The target is a metal-binding protein from Thermoprotei.

Target sequence: MQKWVQKMVRSARQYYKLCPYFDKKTLQCFLKLGGKCDRDGRFDTCHVFVEFLQSKYVEYKSKKRVLPMDFLDVTV

Starting nanobody, numbered sequentially along its chain: QLQLVESGGGLVQAGGSMRLSCAASGTEDVIIMGWHRQAPGKQRELVAKIIGVGTYYDDSVKGRFTISRDNTKNTVYLQMNSLKVEDTAVYYCAAVTYHYYRSLYWGQGTQVTVSS

In silico complex, binder last:
Amino acid sequence: MQKWVQKMVRSARQYYKLCPYFDKKTLQCFLKLGGKCDRDGRFDTCHVFVEFLQSKYVEYKSKKRVLPMDFLDVTV
Amino acid sequence: QLQLVESGGGLVQAGGSMRLSCAASGTEDVIIMGWHRQAPGKQRELVAKIIGVGTYYDDSVKGRFTISRDNTKNTVYLQMNSLKVEDTAVYYCAAVTYHYYRSLYWGQGTQVTVSS
Repeated sequence: MQKWVQKMVRSARQYYKLCPYFDKKTLQCFLKLGGKCDRDGRFDTCHVFVEFLQSKYVEYKSKKRVLPMDFLDVTV
Repeated sequence: QLQLVESGGGLVQAGGSMRLSCAASGTEDVIIMGWHRQAPGKQRELVAKIIGVGTYYDDSVKGRFTISRDNTKNTVYLQMNSLKVEDTAVYYCAAVTYHYYRSLYWGQGTQVTVSS
């Protein structure tokens, strides 16, 4: 797992107990375009959440953008 | 507010190809787009999605389907090659937006029928 992705998972844990992309009312995941969350909103080992961060890492590097230091600065 | 307009469905022979389009119109920033499908008697399932440059495909369609997005038009395309009878379903475009809060929008659905 990419070091930056690990940093972003740890950063996100400082702000959120439940996955920020989880809708508690509908049990849906925004990262799955409304598919159901299969982890009850737990995101620290969620493959969907990690894959999203990995894709952002690739995007930032390919566009030669500075990697955010804090999860709140990760843009979709 | 966002509206999703799907096009491109229809009838095709097995082994054939079809391209679906979904145009998003409205004032909200579209951050994720993609497709679900629902075959008769089955649950709706995610087929493909695109977030920025990242793509995802269900294992059943990998290597056969390609999702792409034209950000200048907020339009997503699903190129479906080597179609199988098992791909027969209603295909629903979906989008996630952000404007103060995240919202999920659905298209009207388009039938794709693959005949043997």

All structures and binding changes described here are computational predictions, not experimental observations.

## Trial 1: I32V, V53Y

I32V in the binder's CDR1 and V53Y in CDR2 were together predicted to destabilize the starting complex greatly. Ile32 had rested against target Leu31 and Leu33, and Val53 against target Glu59. The variant could not be placed reliably, leaving its contacts unknown, and the starting design remained the incumbent.

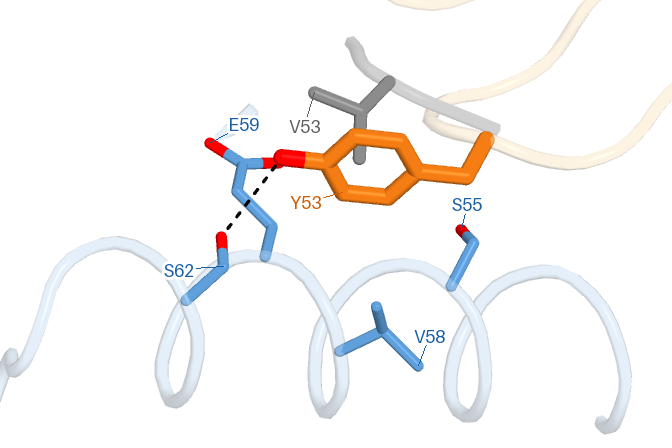
V53Y, with the old side chain gray, the new one orange, and target Ser55, Val58, Glu59 and Ser62 blue. The close-ups each come from a single predicted structure, whose polar contacts are dashed; only those that persist from model to model count as bonds in the text.

## Trial 2: V30I, I31L, G54S

V30I and I31L in CDR1, with G54S in CDR2, were predicted to stabilize the complex and were carried forward. Binder position 30 still had no lasting contact, and binder Leu31 met target Val76 as isoleucine had. Ser54 added a light touch on target Ser55, a possible but unproven source of the gain.

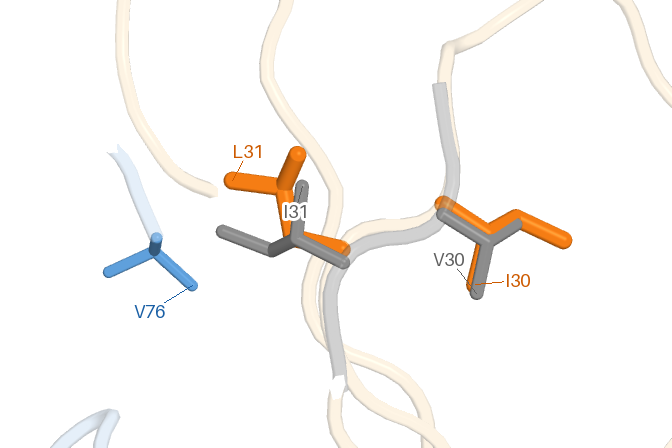
I31L and V30I, shown with target Val76.

## Trial 3: G34T, A94L

Strong destabilization was predicted for G34T in CDR1 with A94L in CDR3. Binder Gly34 had grazed target Leu33, and Ala94 had sat against it. No dependable binding mode emerged, perhaps because the larger side chains filled the space that this target leucine needed.

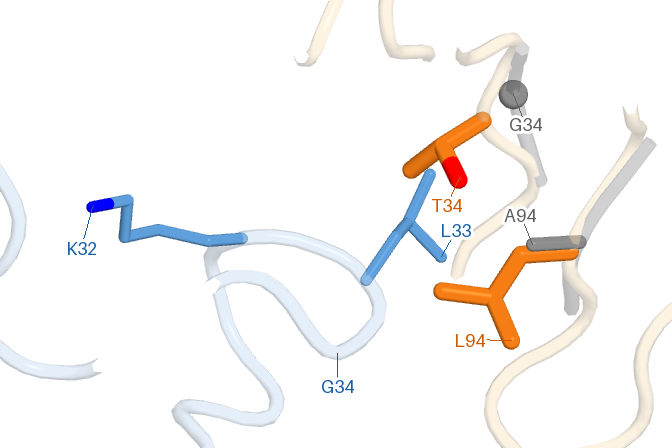
A94L and G34T laid onto the incumbent's pose, beside target Lys32, Leu33 and Gly34.

## Trial 4: G34K, Y56G

G34K with the CDR2 change Y56G was predicted to destabilize the complex severely. Binder Tyr56 had no consistent partner at this stage, so suspicion fell on the long, charged lysine introduced beside hydrophobic target Leu33. The modelled structure was too uncertain to confirm this.

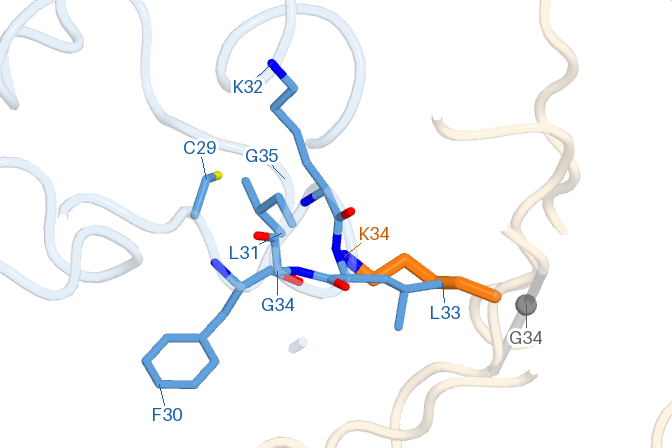
G34K laid onto the incumbent's pose, with target Cys29 through Gly35.

## Trial 5: I32W, G34V

The CDR1 pair I32W and G34V was predicted to be highly destabilizing. Both original residues bordered target Leu33, and the variant found no convincing placement. An indole ring and a branched side chain probably crowded the site, however hydrophobic they were.

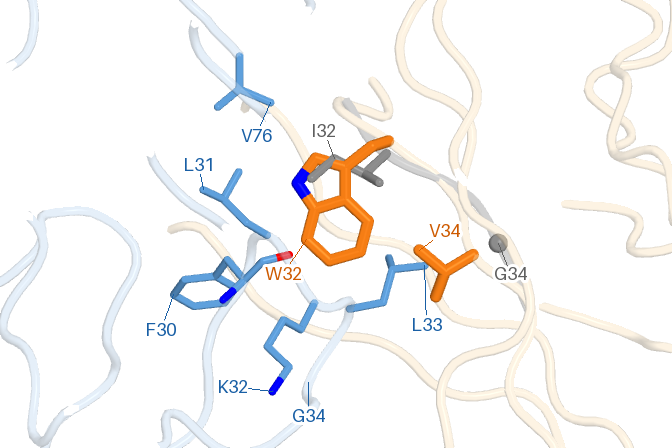
I32W and G34V on the incumbent's pose, with target Phe30 through Gly34 and Val76.

## Trial 6: S54A, A94V

S54A and A94V were predicted to destabilize the complex. Binder position 54 still brushed target Ser55, and position 94 still lay against target Leu33, so the contacts did not explain the result. Either the missing hydroxyl or valine's extra bulk could have mattered.

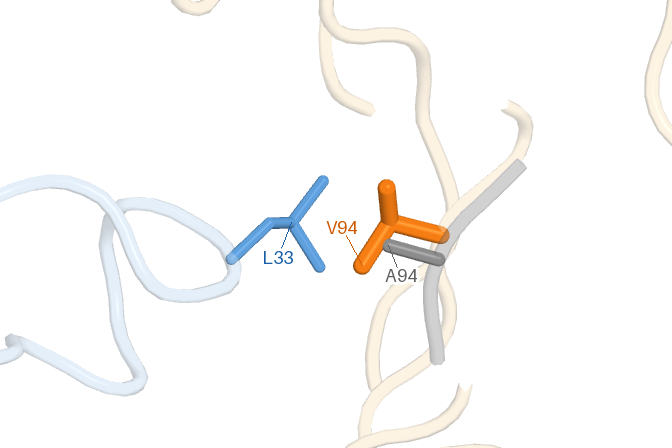
A94V beside target Leu33.

## Trial 7: V53Y, S54H

Combining V53Y and S54H in CDR2 was predicted to destabilize the complex greatly. Binder Val53 and Ser54 had only skimmed Glu59 and Ser55, respectively, on the target helix. Two adjacent rings may have been too bulky there, although no reliable structure was obtained.

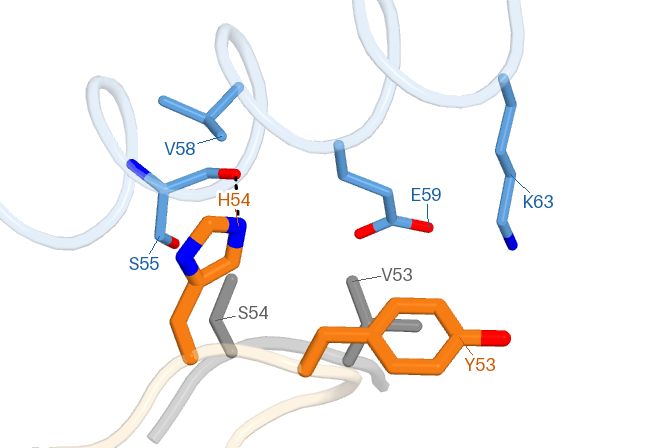
V53Y and S54H with target Ser55, Val58, Glu59 and Lys63.

## Trial 8: I32L, R102P

I32L in CDR1 and R102P in CDR3 were predicted to stabilize the complex, giving a new incumbent. Binder Leu32 kept the contacts with target Leu31 and Leu33. Pro102 retained target Phe30 but gave up arginine's contact with target Tyr21 and its hydrogen bond to the target's Pro20 backbone.

Elsewhere, binder Leu31 gained target Phe52, while Ile51 and Ser54 settled against target Ser55. A closer fit to the helix may have outweighed the lost hydrogen bond, though neither change could be credited alone.

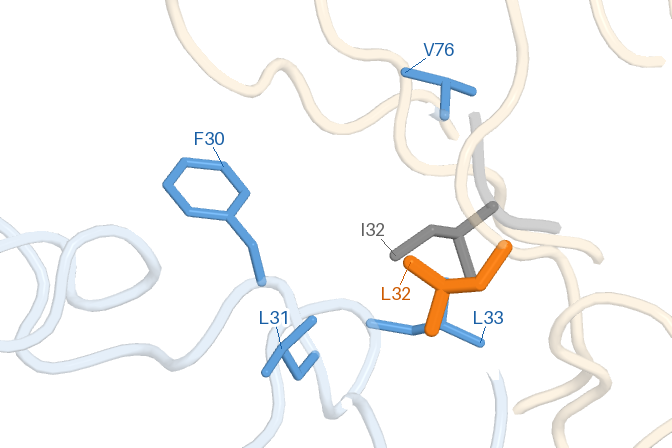
I32L with target Phe30, Leu31, Leu33 and Val76.

## Trial 9: S54N, S103Y

S54N in CDR2 and S103Y in CDR3 brought a large predicted destabilization. The two positions kept their contacts, with target Ser55 and, faintly, target Phe30. Despite gains elsewhere, binder framework Leu46 lost target Lys32 and Leu33, and Ile51 lost target Ser55, suggesting an unfavorable shift across the interface.

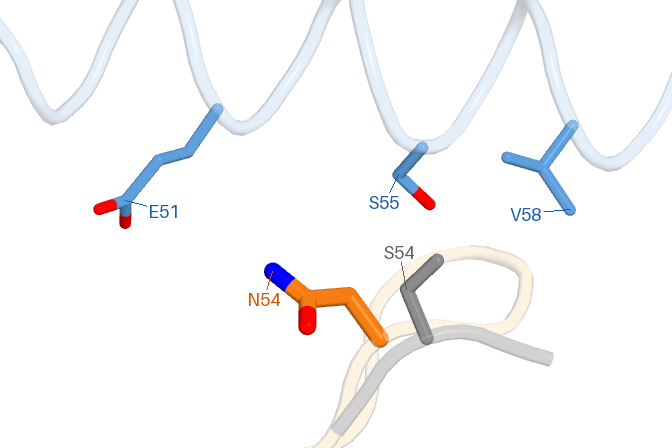
S54N with target Glu51, Ser55 and Val58.

## Trial 10: I51T, S54N

The CDR2 changes I51T and S54N were predicted to destabilize the complex strongly. Binder Ile51 had leaned on target Phe52 and Ser55, whereas threonine only grazed Ser55. Asn54 preserved serine's contact with that residue. Losing hydrophobic cover for Phe52 was a plausible cost, but asparagine, shared with trial 9, may also have contributed.

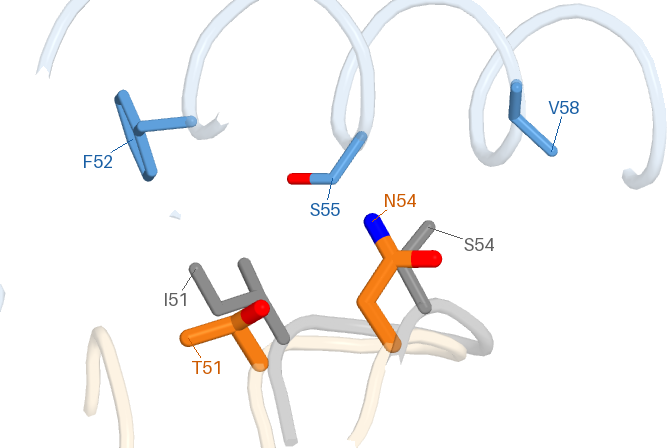
I51T and S54N with target Phe52, Ser55 and Val58.

## Trial 11: L32V, V53F, P102M

L32V, V53F and P102M, one in each CDR, were predicted to destabilize the complex. Binder Phe53 traded a faint touch on target Val58 for contacts with Glu59 and Ser62, and Met102 added target Tyr21. However, the shorter Val32 no longer reached target Leu31, while Ile51 lost target Ser55 and Leu104 lost target Phe30. The added contacts apparently did not compensate.

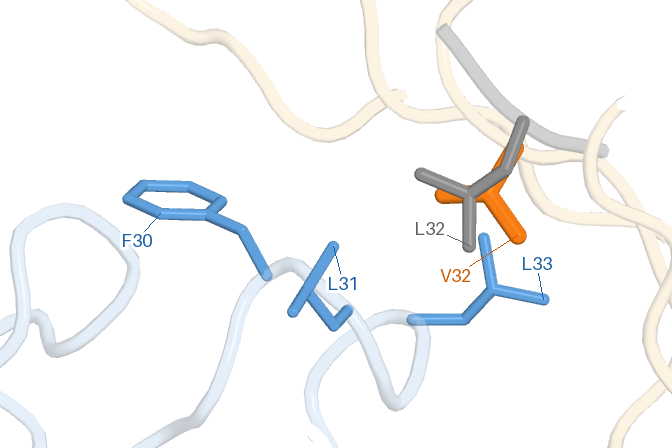
L32V with target Phe30, Leu31 and Leu33.

## Trial 12: D29P, S54G

D29P in CDR1 with the reversion S54G was predicted to be severely destabilizing. Binder position 29 loosened from target Val76, position 54 loosened from target Ser55, and Ile51 lost Ser55. This was consistent with a useful role for Ser54, though proline might also have distorted CDR1.

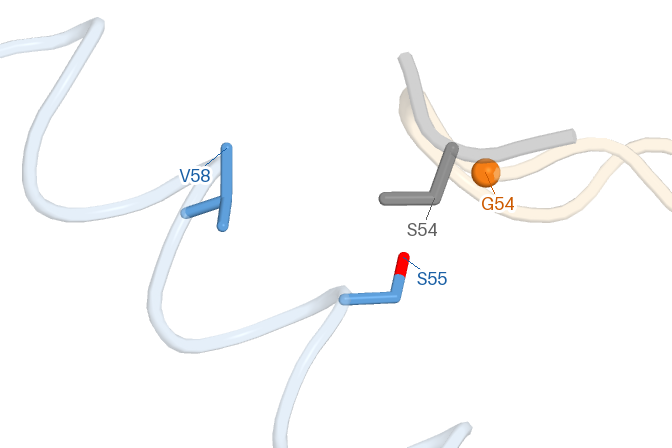
S54G with target Ser55 and Val58.

## Trial 13: L31I, Y56K, A94I

Together, L31I, Y56K and A94I were predicted to destabilize the complex greatly. In the incumbent, binder Leu31 met target Phe52 and Val76, Ala94 met target Leu33, and Tyr56 now hydrogen-bonded to target Ser55 and the Glu51 backbone. The variant had no trustworthy placement, so lost hydrogen bonds and crowding at position 94 remained only possibilities.

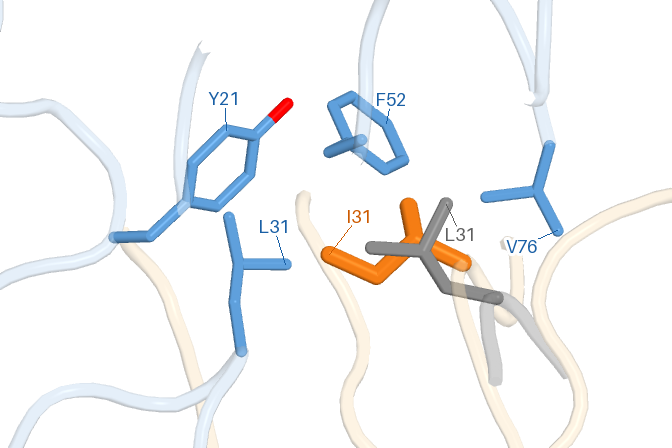
L31I with target Tyr21, Leu31, Phe52 and Val76.

## Trial 14: I30L, A95G

I30L in CDR1 and A95G in CDR3 were predicted to destabilize the complex sharply. Binder position 30 lost its slight touch on target Val76, while position 95 still grazed target Leu33. Elsewhere, Leu46 lost target Lys32 and Val96 lost target Leu33. Glycine's flexibility may have loosened the base of CDR3.

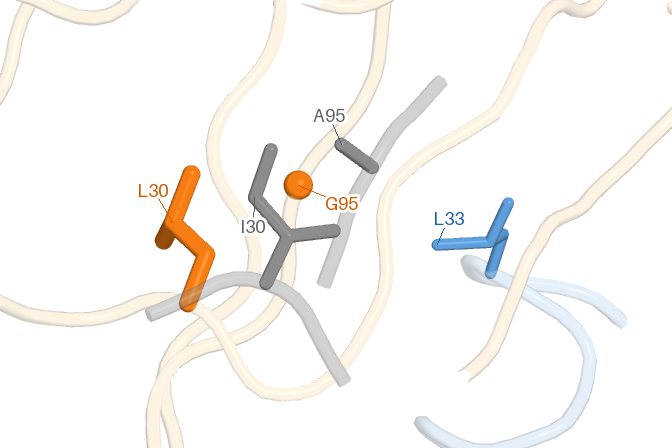
A95G and I30L, shown with target Leu33.

## Trial 15: I51M, Y56A, L104W

A large destabilization was predicted for I51M and Y56A in CDR2 with L104W in CDR3. Alanine could not make Tyr56's hydrogen bonds, methionine altered the shape facing target Phe52 and Ser55, and tryptophan replaced a leucine nestled against target Phe30 and Leu33. With the binding mode unresolved, any of these could have been responsible.

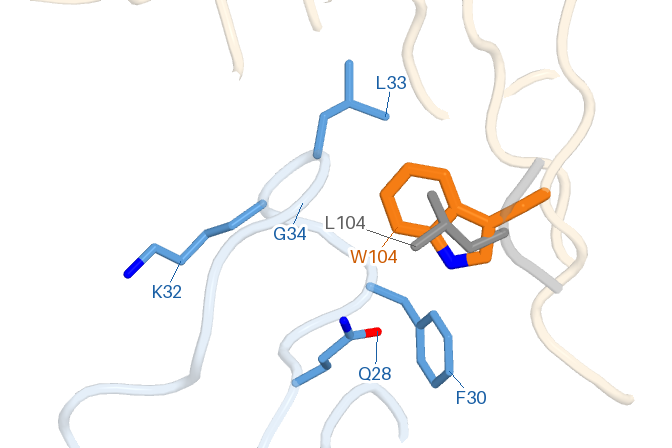
L104W with target Gln28, Phe30, Lys32, Leu33 and Gly34.

## Trial 16: M33V, Y98F, P102M

M33V in CDR1, with Y98F and P102M in CDR3, was predicted to destabilize the complex strongly. Binder Met33 had brushed target Leu33, while Tyr98 and Pro102 had rested on target Val76 and Phe30, respectively. The variant could not be positioned with confidence, and the old contacts singled out no cause.

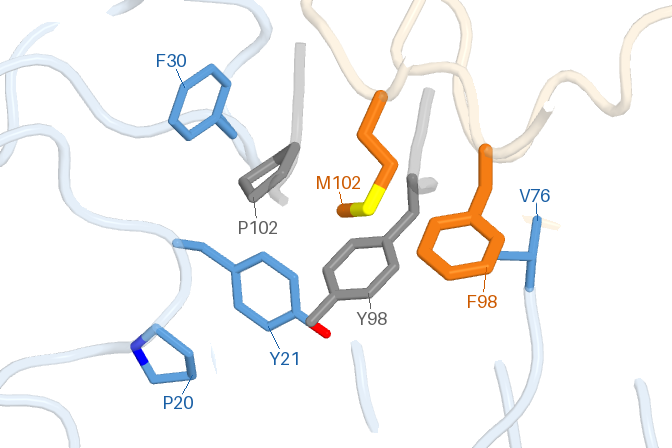
Y98F and P102M on the incumbent's pose, with target Pro20, Tyr21, Phe30 and Val76.

## Trial 17: D29R, P102L, L104G

D29R, P102L and L104G were predicted to be highly destabilizing. The changes reversed a charge beside target Val76, freed the binder's backbone beside target Phe30, and removed a side chain covering target Phe30 and Leu33. That last loss seemed especially costly, but no credible structure was available to check it.

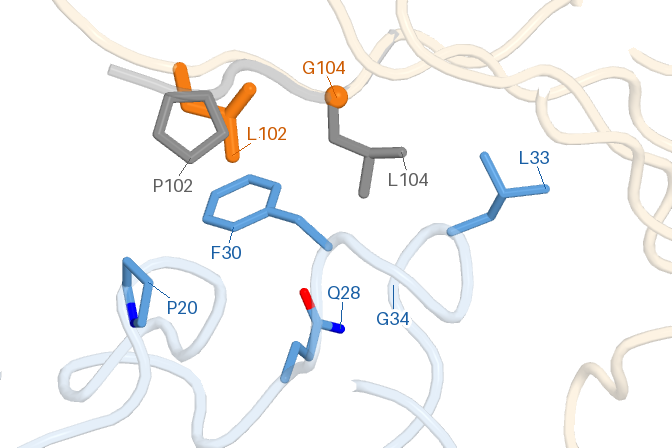
P102L and L104G on the incumbent's pose, with target Pro20, Gln28, Phe30, Leu33 and Gly34.

## Trial 18: I51V, S103R

I51V in CDR2 and S103R in CDR3 were predicted to stabilize the complex, and both entered the incumbent. Binder Val51 held target Phe52 and Ser55, unlike the similarly sized threonine, suggesting that hydrophobicity mattered here. Arg103 only skimmed target Phe30, as serine had, and Tyr98 lost target Val76. The contacts therefore left the gain unexplained.

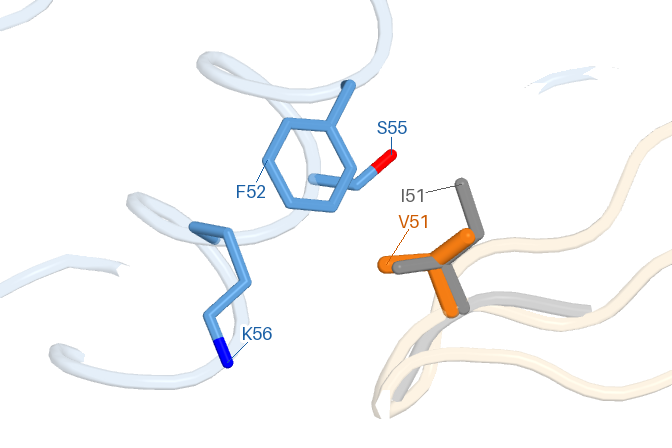
I51V with target Phe52, Ser55 and Lys56.

## Trial 19: G34M, V96Y, P102M

G34M in CDR1, with V96Y and P102M in CDR3, was predicted to destabilize the complex greatly. Binder Gly34 had bordered target Leu33, Pro102 had met target Phe30, and Val96 had contacted both. No reliable arrangement emerged, as in every trial replacing this glycine, which again suggested crowding.

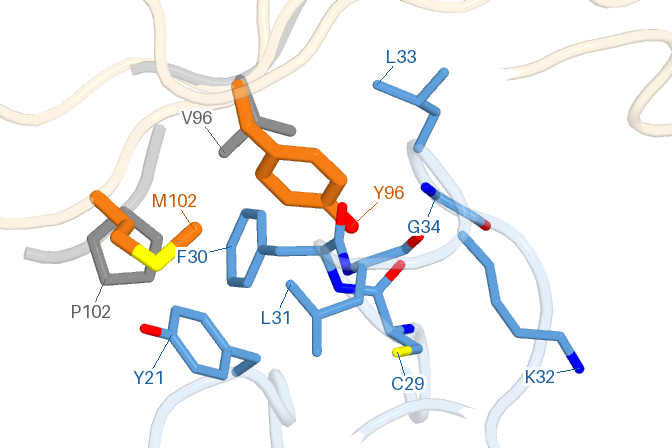
P102M and V96Y on the incumbent's pose, with target Tyr21 and Cys29 through Gly34.

## The final design

The best design came from trial 18 and carried V30I, I31L, I32L, I51V, G54S, R102P and S103R. Its complex was predicted to be far more stable than the starting one, with a confidently modelled interface.

Final sequence: QLQLVESGGGLVQAGGSMRLSCAASGTEDILLMGWHRQAPGKQRELVAKIVGVSTYYDDSVKGRFTISRDNTKNTVYLQMNSLKVEDTAVYYCAAVTYHYYPRLYWGQGTQVTVSS

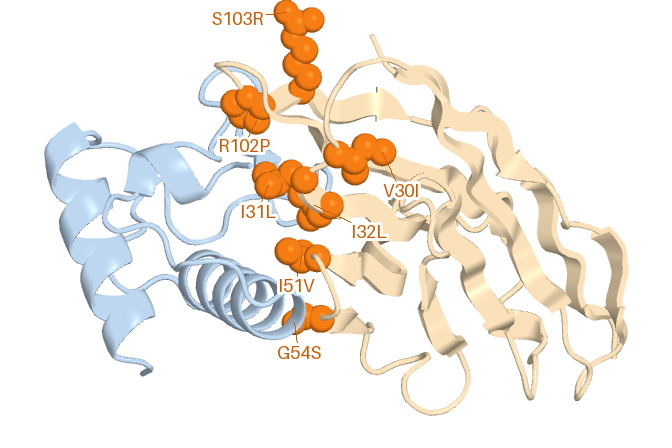
The final complex, with the target pale blue, the binder pale orange, and side chains differing from the start as orange spheres.

## What this target wants

The predictions favored a close hydrophobic fit around the target's loop residue Leu33, supplied by binder Leu32, Leu46, Ala94, Val96 and Leu104. Binder His36 and Lys49 added hydrogen bonds to the backbones of target Leu33 and Leu31, respectively. Binder Val96, Pro102 and Leu104 covered target Phe30, while binder Leu31 and Tyr98 met target Tyr21 and Thr75.

Along the target helix, the predictions favored aliphatic side chains at binder positions 31 and 51 against target Phe52, and a small, polar serine at position 54 against target Ser55.

They disfavored designs that enlarged binder Gly34 or Ala94, placed an aromatic ring at 53, shortened position 32 to valine, made position 51 polar, or replaced Tyr56 or Leu104. Because changes always came in groups, each of these single-position preferences is an inference.